Biochemist: The target is an archaeal ArsR family transcriptional regulator, or possibly one domain of it: MPDEFDFKNYKSLEEFSESLEGSKYFHGLYLRAVNHPIRREILHIVNEREKILKDEIYQVLNDKNVVSDLSVLDYNLDFLEKSLCIEKIDNTSKIYYKITQLGKVVEYLK

The starting nanobody, numbered sequentially along its chain, is: QVQLVETGGGLVQPGGSLRLSCTASGFTFPPAIMTWYRQAPGKQRELVAVIFSDGIDTNYTDSVRGRFTISRDNTKNMVYLQMNSLKPEDTAVYYCNVLLRKSWGQGTQVTVSS

Predicted complex (target, then binder):
């Protein structure tokens, strides 16, 4: 799980991202995201659909034998959300995810 | 205050090349994560490339991978986008920015047309 950085000393994420602390934080998250095959596969799936149900992400990963434990999926979705690579859309009946522009860049990693 | 000035756009034929430059001031540049975005008429602004503080870690959107190269010169506070094998689909206003920053400069127009 990514560290929850307390940026109360900053007025916004924009101000944080312009700082040395912010640059180190996001570079670290980027490197951790790209060095994990499950997170790369999740990004690939979400990018193909642009908006996808959480249950469908699980089904695809389970069918590929990448993930069989829902708690593993939940952990990696939370990681990607906190690293700003995906955005959670939680309406009253369904949970969707969509890829962010940063996530699209991470998805194409080598 | 953060200022980002994009230059180097122009009219070019398909298959041609352009090199965009971004002059940055008003923030701690060498550690900053820098990006290029583009916005075609009637479309949303899209991320094209990212370069991290070390100038080594870079990435690209799939549509430009292998054709565009982002680079930086931390001694001059400059970011570059070398665009090769240009296609009409690359026609857009190109913007540089700091990661997550939501204020934009004027950008530089790139037009790829025969």
């Amino acid at each position: 799980m990514p560290d929850e950085f307390d940026f109360k000393n900053y007025k916004s994420l924009e101000e944080f991202s312009e700082s040395l602390e912010g640059s180190k934080y996001f570079h670290g998250l980027y490197l951790r995201a790209v060095n994990h095959p499950i997170r790369r596969e999740i990004l690939h799936i979400v990018n193909e659909r642009e908006k996808i149900l959480k249950d469908e992400i699980y089904q695809v990963l389970n069918d590929k034998n990448v993930v069989s434990d829902l708690s593993v999926l939940d952990y990696n979705l939370d990681f990607l959300e906190k690293s700003l690579c995906i955005e959670k859309i939680d309406n009253t009946s369904k949970i969707y995810y969509k890829i962010t522009q940063l996530g699209k860049v991470v998805e194409y990693l080598k | 205050q953060v200022q980002l000035v994009e230059t180097g756009g122009g009219l070019v034929q398909p298959g041609g090349s352009l090199r965009l430059s971004c002059t940055a001031s008003g923030f701690t540049f060498p550690p900053a994560i820098m990006t290029w975005y583009r916005q075609a008429p009637g479309k949303q602004r899209e991320l094209v490339a990212v370069i991290f503080s070390d100038g080594i870690d870079t990435n690209y959107t799939d549509s430009v991978r292998g054709r565009f190269t982002i680079s930086r010169d931390n001694t001059k506070n400059m970011v570059y986008l070398q665009m090769n094998s240009l296609k009409p689909e690359d026609t857009a206003v190109y913007y540089c920015n700091v990661l997550l920053r939501k204020s934009w400069g004027q950008g530089t127009q790139v037009t790829v047309s025969s």

Structural biologist: Every structure and outcome we discuss is a computational prediction, not a measurement.

Biochemist: The first mutant is I33V+R101G. The nanobody's Ile33, in CDR1, rests against target Ser23, Phe26 and His27, while its Arg101, in CDR3, forms a salt bridge with target Glu18. What happens?

Structural biologist: Predicted binding is weaker, with no reliable placement on the target. Valine offers less surface and glycine cannot form the salt bridge, so either could be responsible.

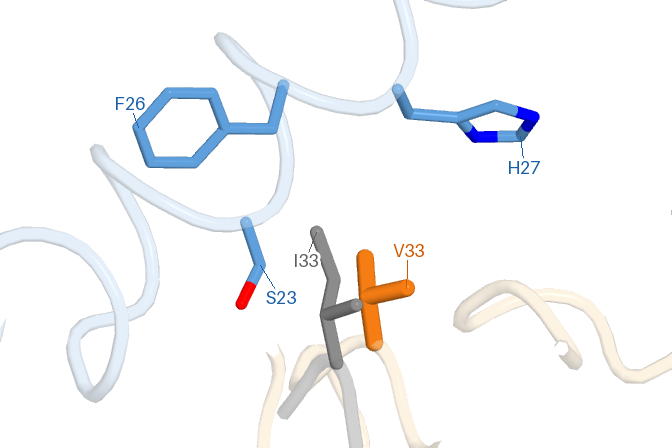
I33V beside target Ser23, Phe26 and His27, with the old side chain gray, the new one orange and target residues blue. Here and below, any dashes link polar atoms that lie close in one sampled model; the text follows the consensus of the predictions, so the two can differ.

Biochemist: What about D57E+K102R? Asp57 in CDR2 hydrogen-bonds to target His27, and Lys102 in CDR3 touches target Glu14, bonding to it through the backbone.

Structural biologist: This mutant is less likely to bind, by the model, and its position is uncertain. Both charges are preserved, so the longer side chains may fit poorly.

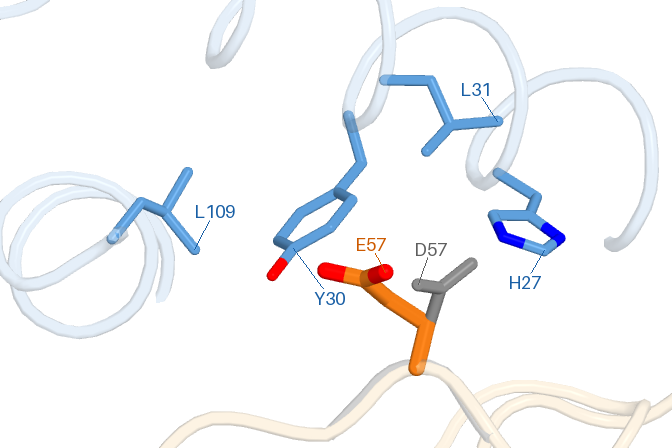
D57E, overlaid on the parent's pose, near target His27 and Tyr30.

Biochemist: And I33L alone, against target Ser23, Phe26 and His27?

Structural biologist: It is predicted to destabilize the complex, leaving no trustworthy arrangement. Leucine matches isoleucine in size but branches farther out, so shape seems to matter here.

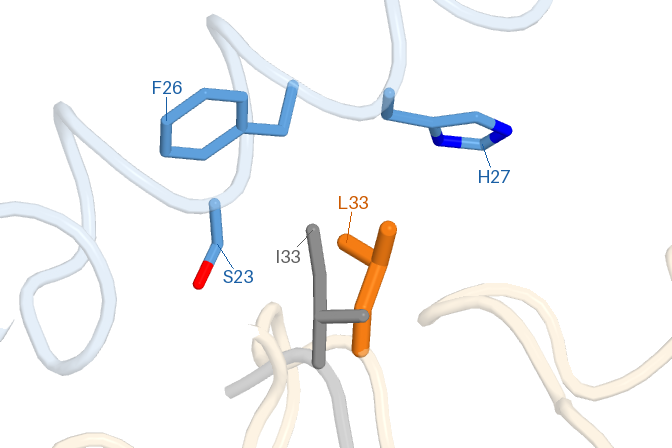
I33L beside target Ser23, Phe26 and His27.

Biochemist: Next is L100F, in CDR3, where the leucine meets target Ser17, Phe26 and Leu84.

Structural biologist: Predicted binding is about the same, so the parent stays. Phe100 keeps target Ser17 and Phe26, trades Leu84 for Leu13 and Leu102, and bonds through its backbone to Gln101. Elsewhere, the nanobody's Asn59 loses its hydrogen bond to target Tyr30, among other shifts. Gains and losses probably cancel.

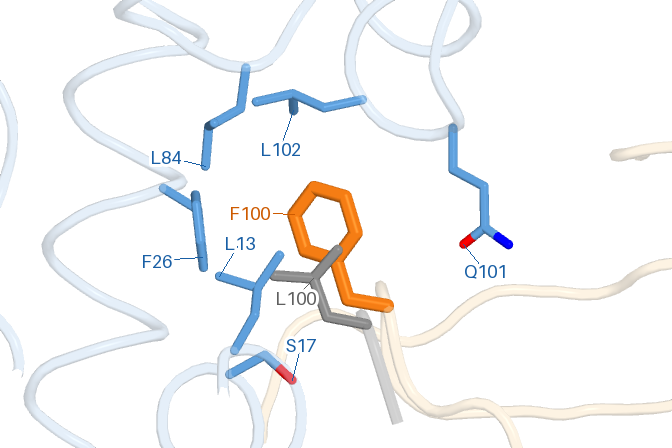
L100F among target Leu13, Ser17, Phe26, Leu84 and Leu102.

Biochemist: How does P31T+I33Y fare? Pro31 in CDR1 leans on target Leu20, and Ile33 has its original contacts.

Structural biologist: It is much less likely to bind, by the model, which finds no convincing orientation. Tyrosine may crowd the target helix, or losing proline may loosen the loop.

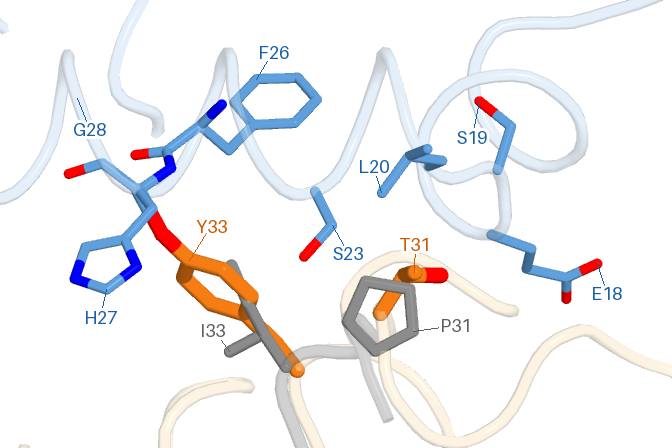
P31T+I33Y near target Leu20, Ser23, Phe26 and His27.

Biochemist: Then A32L+I33N. Ala32 only grazes target Ser23, which Ile33 also touches.

Structural biologist: Predicted binding is stronger, and this becomes the parent. Leu32 reaches target Glu18 and Ser19. Asn33 gives up target Phe26 and His27 but hydrogen-bonds with Ser23, using backbone atoms on both sides. Added surface and a well-placed amide could both help, though this pair cannot separate them.

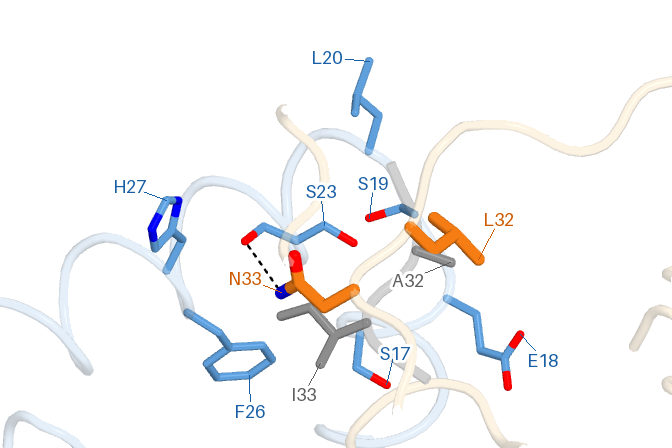
A32L+I33N near target Glu18, Ser19 and Ser23.

Biochemist: On that parent, what does F52W+L100I do? Phe52 in CDR2 lies against target His27 and Tyr30, and Leu100 against target Ser17 and Phe26.

Structural biologist: Predicted binding falls sharply, and no dependable complex emerges. The larger ring might clash, or isoleucine's branch near the backbone might disturb CDR3.

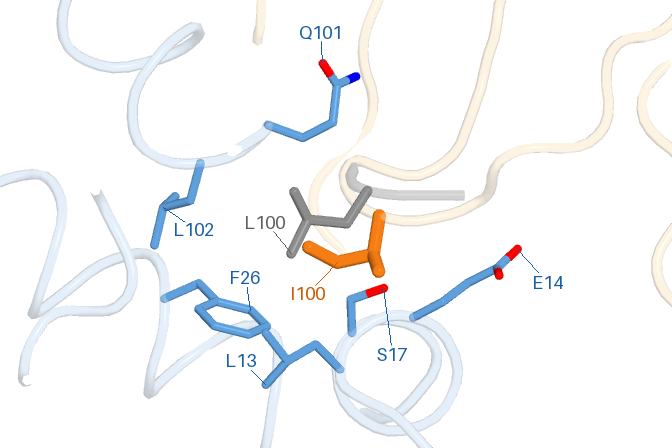
L100I, overlaid on the parent's pose, near target Ser17 and Phe26.

Biochemist: And F52W+D54E? Asp54, also in CDR2, touches target His27, as Phe52 does.

Structural biologist: That pair is predicted to stabilize the complex and is carried forward. Trp52 keeps target His27 and Tyr30 and adds Leu102, while Glu54 forms a salt bridge with target Lys24. The nanobody's Asn59 also gains a hydrogen bond to the backbone of target Val105. Either substitution may help, and since tryptophan can fit, L100I becomes the likelier cause of the previous loss.

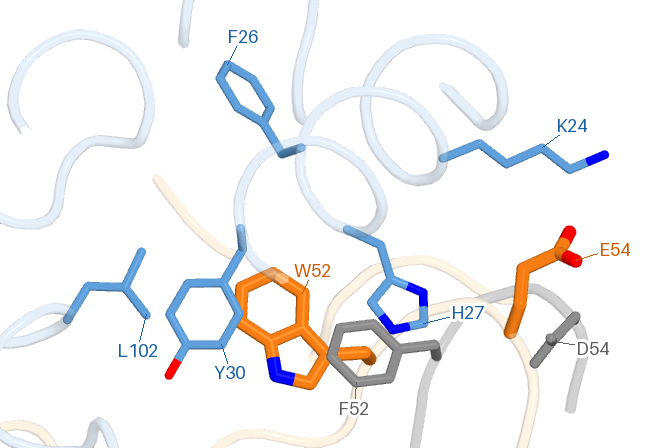
F52W+D54E near target Lys24, His27, Tyr30 and Leu102.

Biochemist: Now N59D+L99R. Asn59 has that bond and touches target Tyr30 and Val105. Leu99 in CDR3 bonds through its backbone to target Ser17.

Structural biologist: The model makes this one far less likely to bind and cannot place it reliably. Aspartate lacks the amide that can donate a hydrogen bond to a backbone carbonyl, and arginine brings charge near target Phe26. Either could hurt.

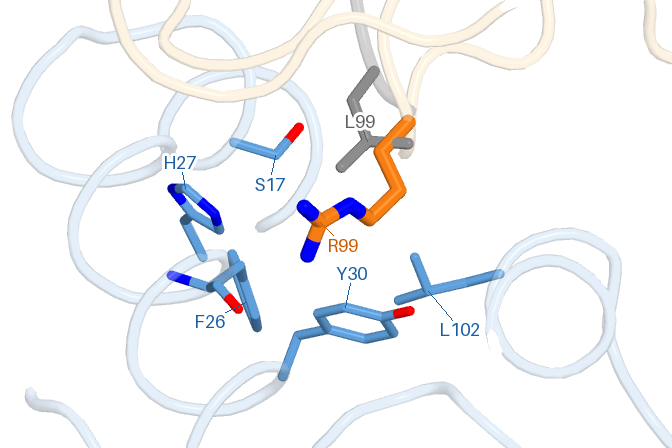
L99R near target Ser17 and Phe26.

Biochemist: What about N33I, which restores the original residue where Asn33 bonds to target Ser23?

Structural biologist: Predicted binding is much weaker. Ile33 still touches target Ser23, but the hydrogen bonds vanish. The nanobody's Ser53 also loses target Ser23, and its Glu54 loses target Lys24. This isolates asparagine's value in this parent, and suggests its bonds help position CDR2 too.

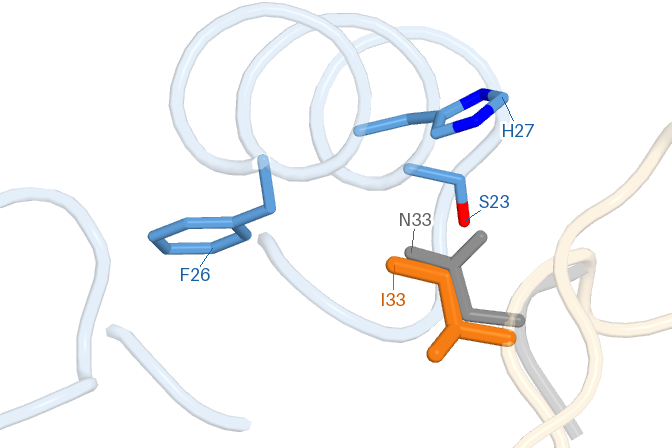
N33I beside target Ser23, Phe26 and His27.

Biochemist: Next comes R101Y, at the arginine that lies along target Glu18 and pairs with its charge.

Structural biologist: It is predicted to destabilize the complex severely, with no clear docking position. Tyrosine cannot form the salt bridge, so a positive charge probably matters beside this acidic patch.

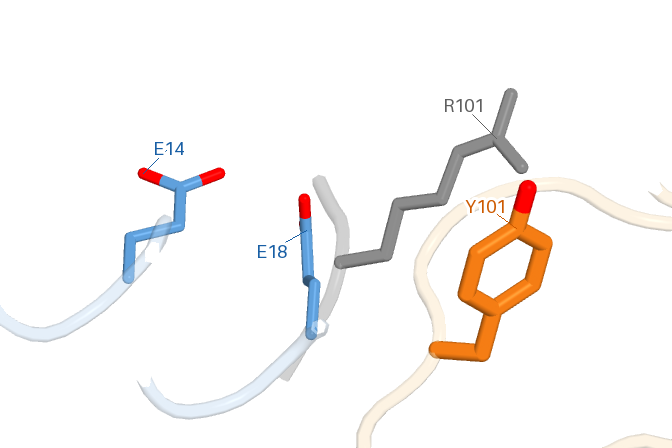
R101Y near target Glu14 and Glu18.

Biochemist: And L32V+N33E? Leu32 covers target Glu18 and Ser19, and Asn33 holds target Ser23.

Structural biologist: Binding is far less likely, by the model, and the placement is unresolved. Valine has less reach, and glutamate's side chain cannot donate hydrogen bonds as asparagine's does. Both may contribute.

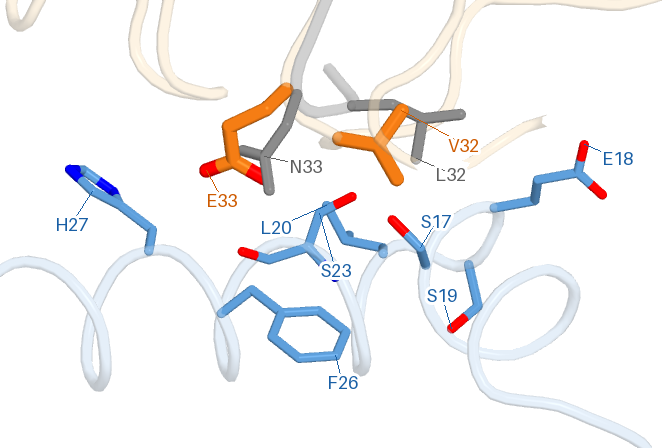
L32V+N33E, overlaid on the parent's pose, near target Glu18, Ser19 and Ser23.

Biochemist: How about N33Y+D57E, changing the nanobody's hydrogen-bond partners for target Ser23 and His27?

Structural biologist: Predicted binding drops steeply, without a credible bound arrangement. Each substitution has appeared in an earlier weakened pair, but neither appears alone. Both positions may need short side chains to bond at the proper distance.

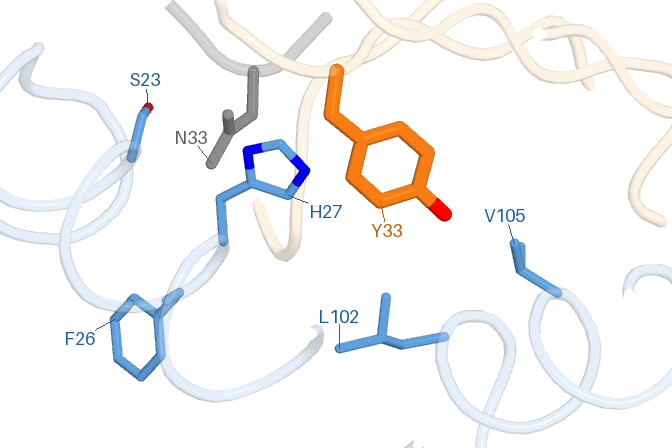
N33Y near target Ser23, Phe26 and His27.

Biochemist: Then W52V+R101K. Trp52 spans target His27, Tyr30 and Leu102, and Arg101 pairs with target Glu18.

Structural biologist: The pair is predicted to destabilize the complex greatly, and the nanobody finds no settled position. Valine probably leaves much of the ring's space empty. Lysine keeps the charge, but its share of the effect is unknown.

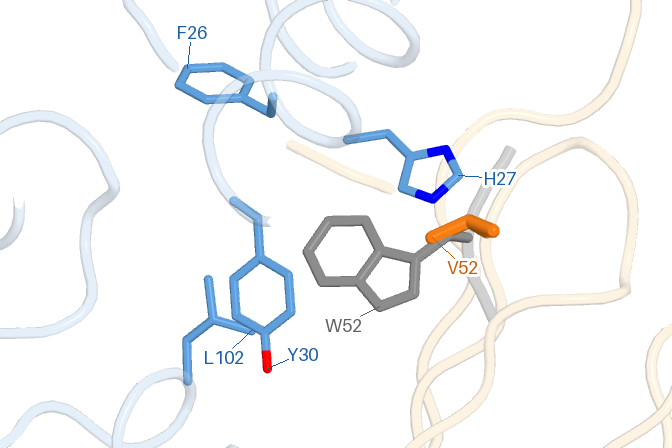
W52V, overlaid on the parent's pose, near target His27, Tyr30 and Leu102.

Biochemist: What does L32E+R101K do? Both old residues touch target Glu18, and Leu32 also touches target Ser19.

Structural biologist: Predicted binding is far weaker. Lys101 retains the salt bridge, but Glu32 loses target Ser19, and the nanobody's Asn33 loses its own backbone's bond to target Ser23. Repulsion between Glu32 and target Glu18 is plausible, although lysine is not cleared.

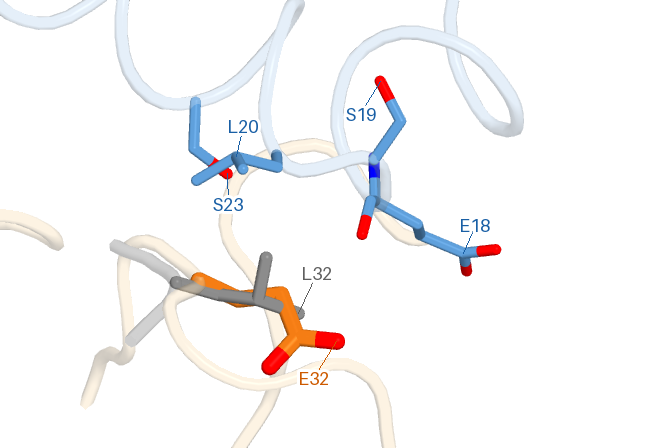
L32E near target Glu18, Ser19 and Ser23.

Biochemist: And L32P+K102E? Leu32 has those same contacts, and Lys102 rests on target Glu14 with a backbone hydrogen bond.

Structural biologist: By the model, it is less likely to bind. Pro32 touches target Glu18 but not Ser19. Glu102 keeps only the backbone bond, and the nanobody's Arg101 turns toward target Glu14. Proline may reshape CDR1, and another acid may be unwelcome near the target's glutamates.

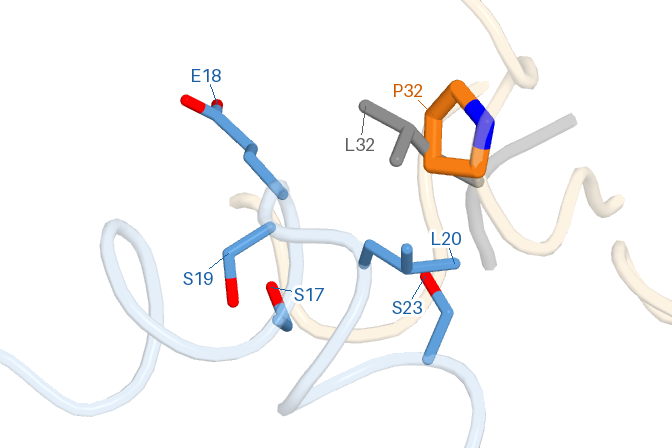
L32P near target Glu18, Ser19 and Leu20.

Biochemist: Now V98H, in CDR3, where the valine sits against target Glu18.

Structural biologist: This mutant is more likely to bind, by the model, and becomes the parent. His98 still touches target Glu18. The nanobody's Gln1 gains a hydrogen bond to target Glu14, and its Leu99 contacts target Phe26 while losing the bond to Ser17. A polar ring may suit an acidic neighbor better than valine, though the contacts do not settle why.

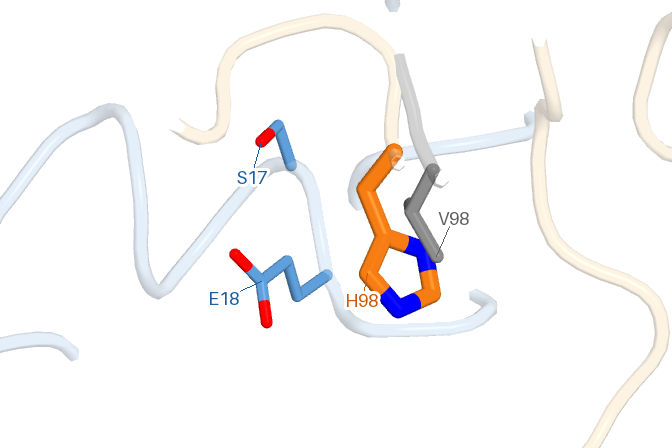
V98H beside target Ser17 and Glu18.

Biochemist: What about N33I+L100F? Asn33 bonds to target Ser23, and Leu100 now nestles among target Leu13, Ser17, Phe26 and Leu84.

Structural biologist: Predicted binding is much weaker, and the nanobody shifts. Ile33 makes no consistent contact, while Phe100 touches target Ser17, Phe26 and Leu102. The nanobody's Gln1, Trp52 and Ser53 lose contacts too. On earlier parents N33I alone hurts and L100F alone is neutral, so losing asparagine is the likelier cause.

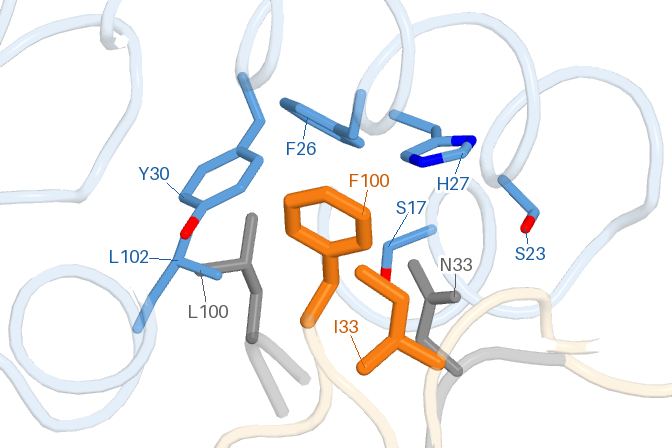
N33I+L100F, with the parent overlaid on the new pose, near target Ser17, Ser23, Phe26 and Leu102.

Biochemist: Which design is best overall?

Structural biologist: The one carrying A32L+I33N+F52W+D54E+V98H. Its predicted binding is far stronger than the starting nanobody's, and its interface is modelled with confidence: QVQLVETGGGLVQPGGSLRLSCTASGFTFPPLNMTWYRQAPGKQRELVAVIWSEGIDTNYTDSVRGRFTISRDNTKNMVYLQMNSLKPEDTAVYYCNHLLRKSWGQGTQVTVSS

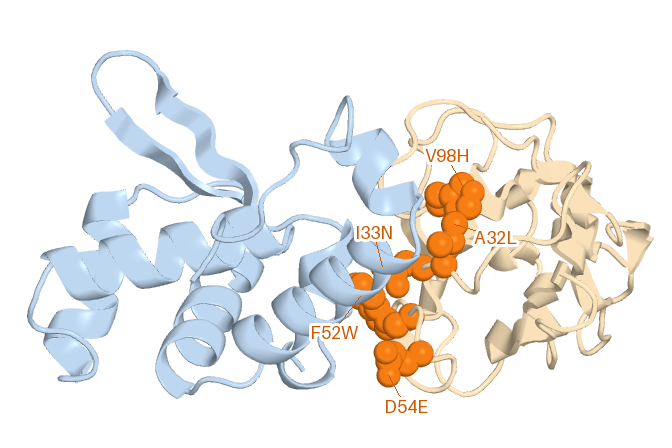
The final complex, with the target pale blue, the nanobody pale orange and side chains that differ from the start as orange spheres.

Biochemist: So what does this target want from a binder?

Structural biologist: The predictions favor a small amide, the nanobody's Asn33, bonding to target Ser23, with Leu32 covering target Glu18 and Ser19. They favor a large aromatic at nanobody position 52, against target His27, Tyr30 and Leu102, supported by Asp57 bonding to target His27 and Asn59 to the backbone of target Val105. The nanobody's Glu54 is less certain, since its salt bridge with target Lys24 is absent from the final model.

In CDR3, they favor His98 and a positive Arg101 beside target Glu18, with hydrophobic Leu99 and Leu100 against target Phe26. Phenylalanine at 100 is tolerated on the starting design but brings no gain.

The clearest things to avoid in the nanobody are going back to isoleucine at 33 and putting tyrosine at 101. On evidence from pairs alone, the predictions also disfavor bulk or charge at 33, a small residue at 52, a longer acid at 57, isoleucine at 100, and acids at 32 or 102 facing the target's glutamates.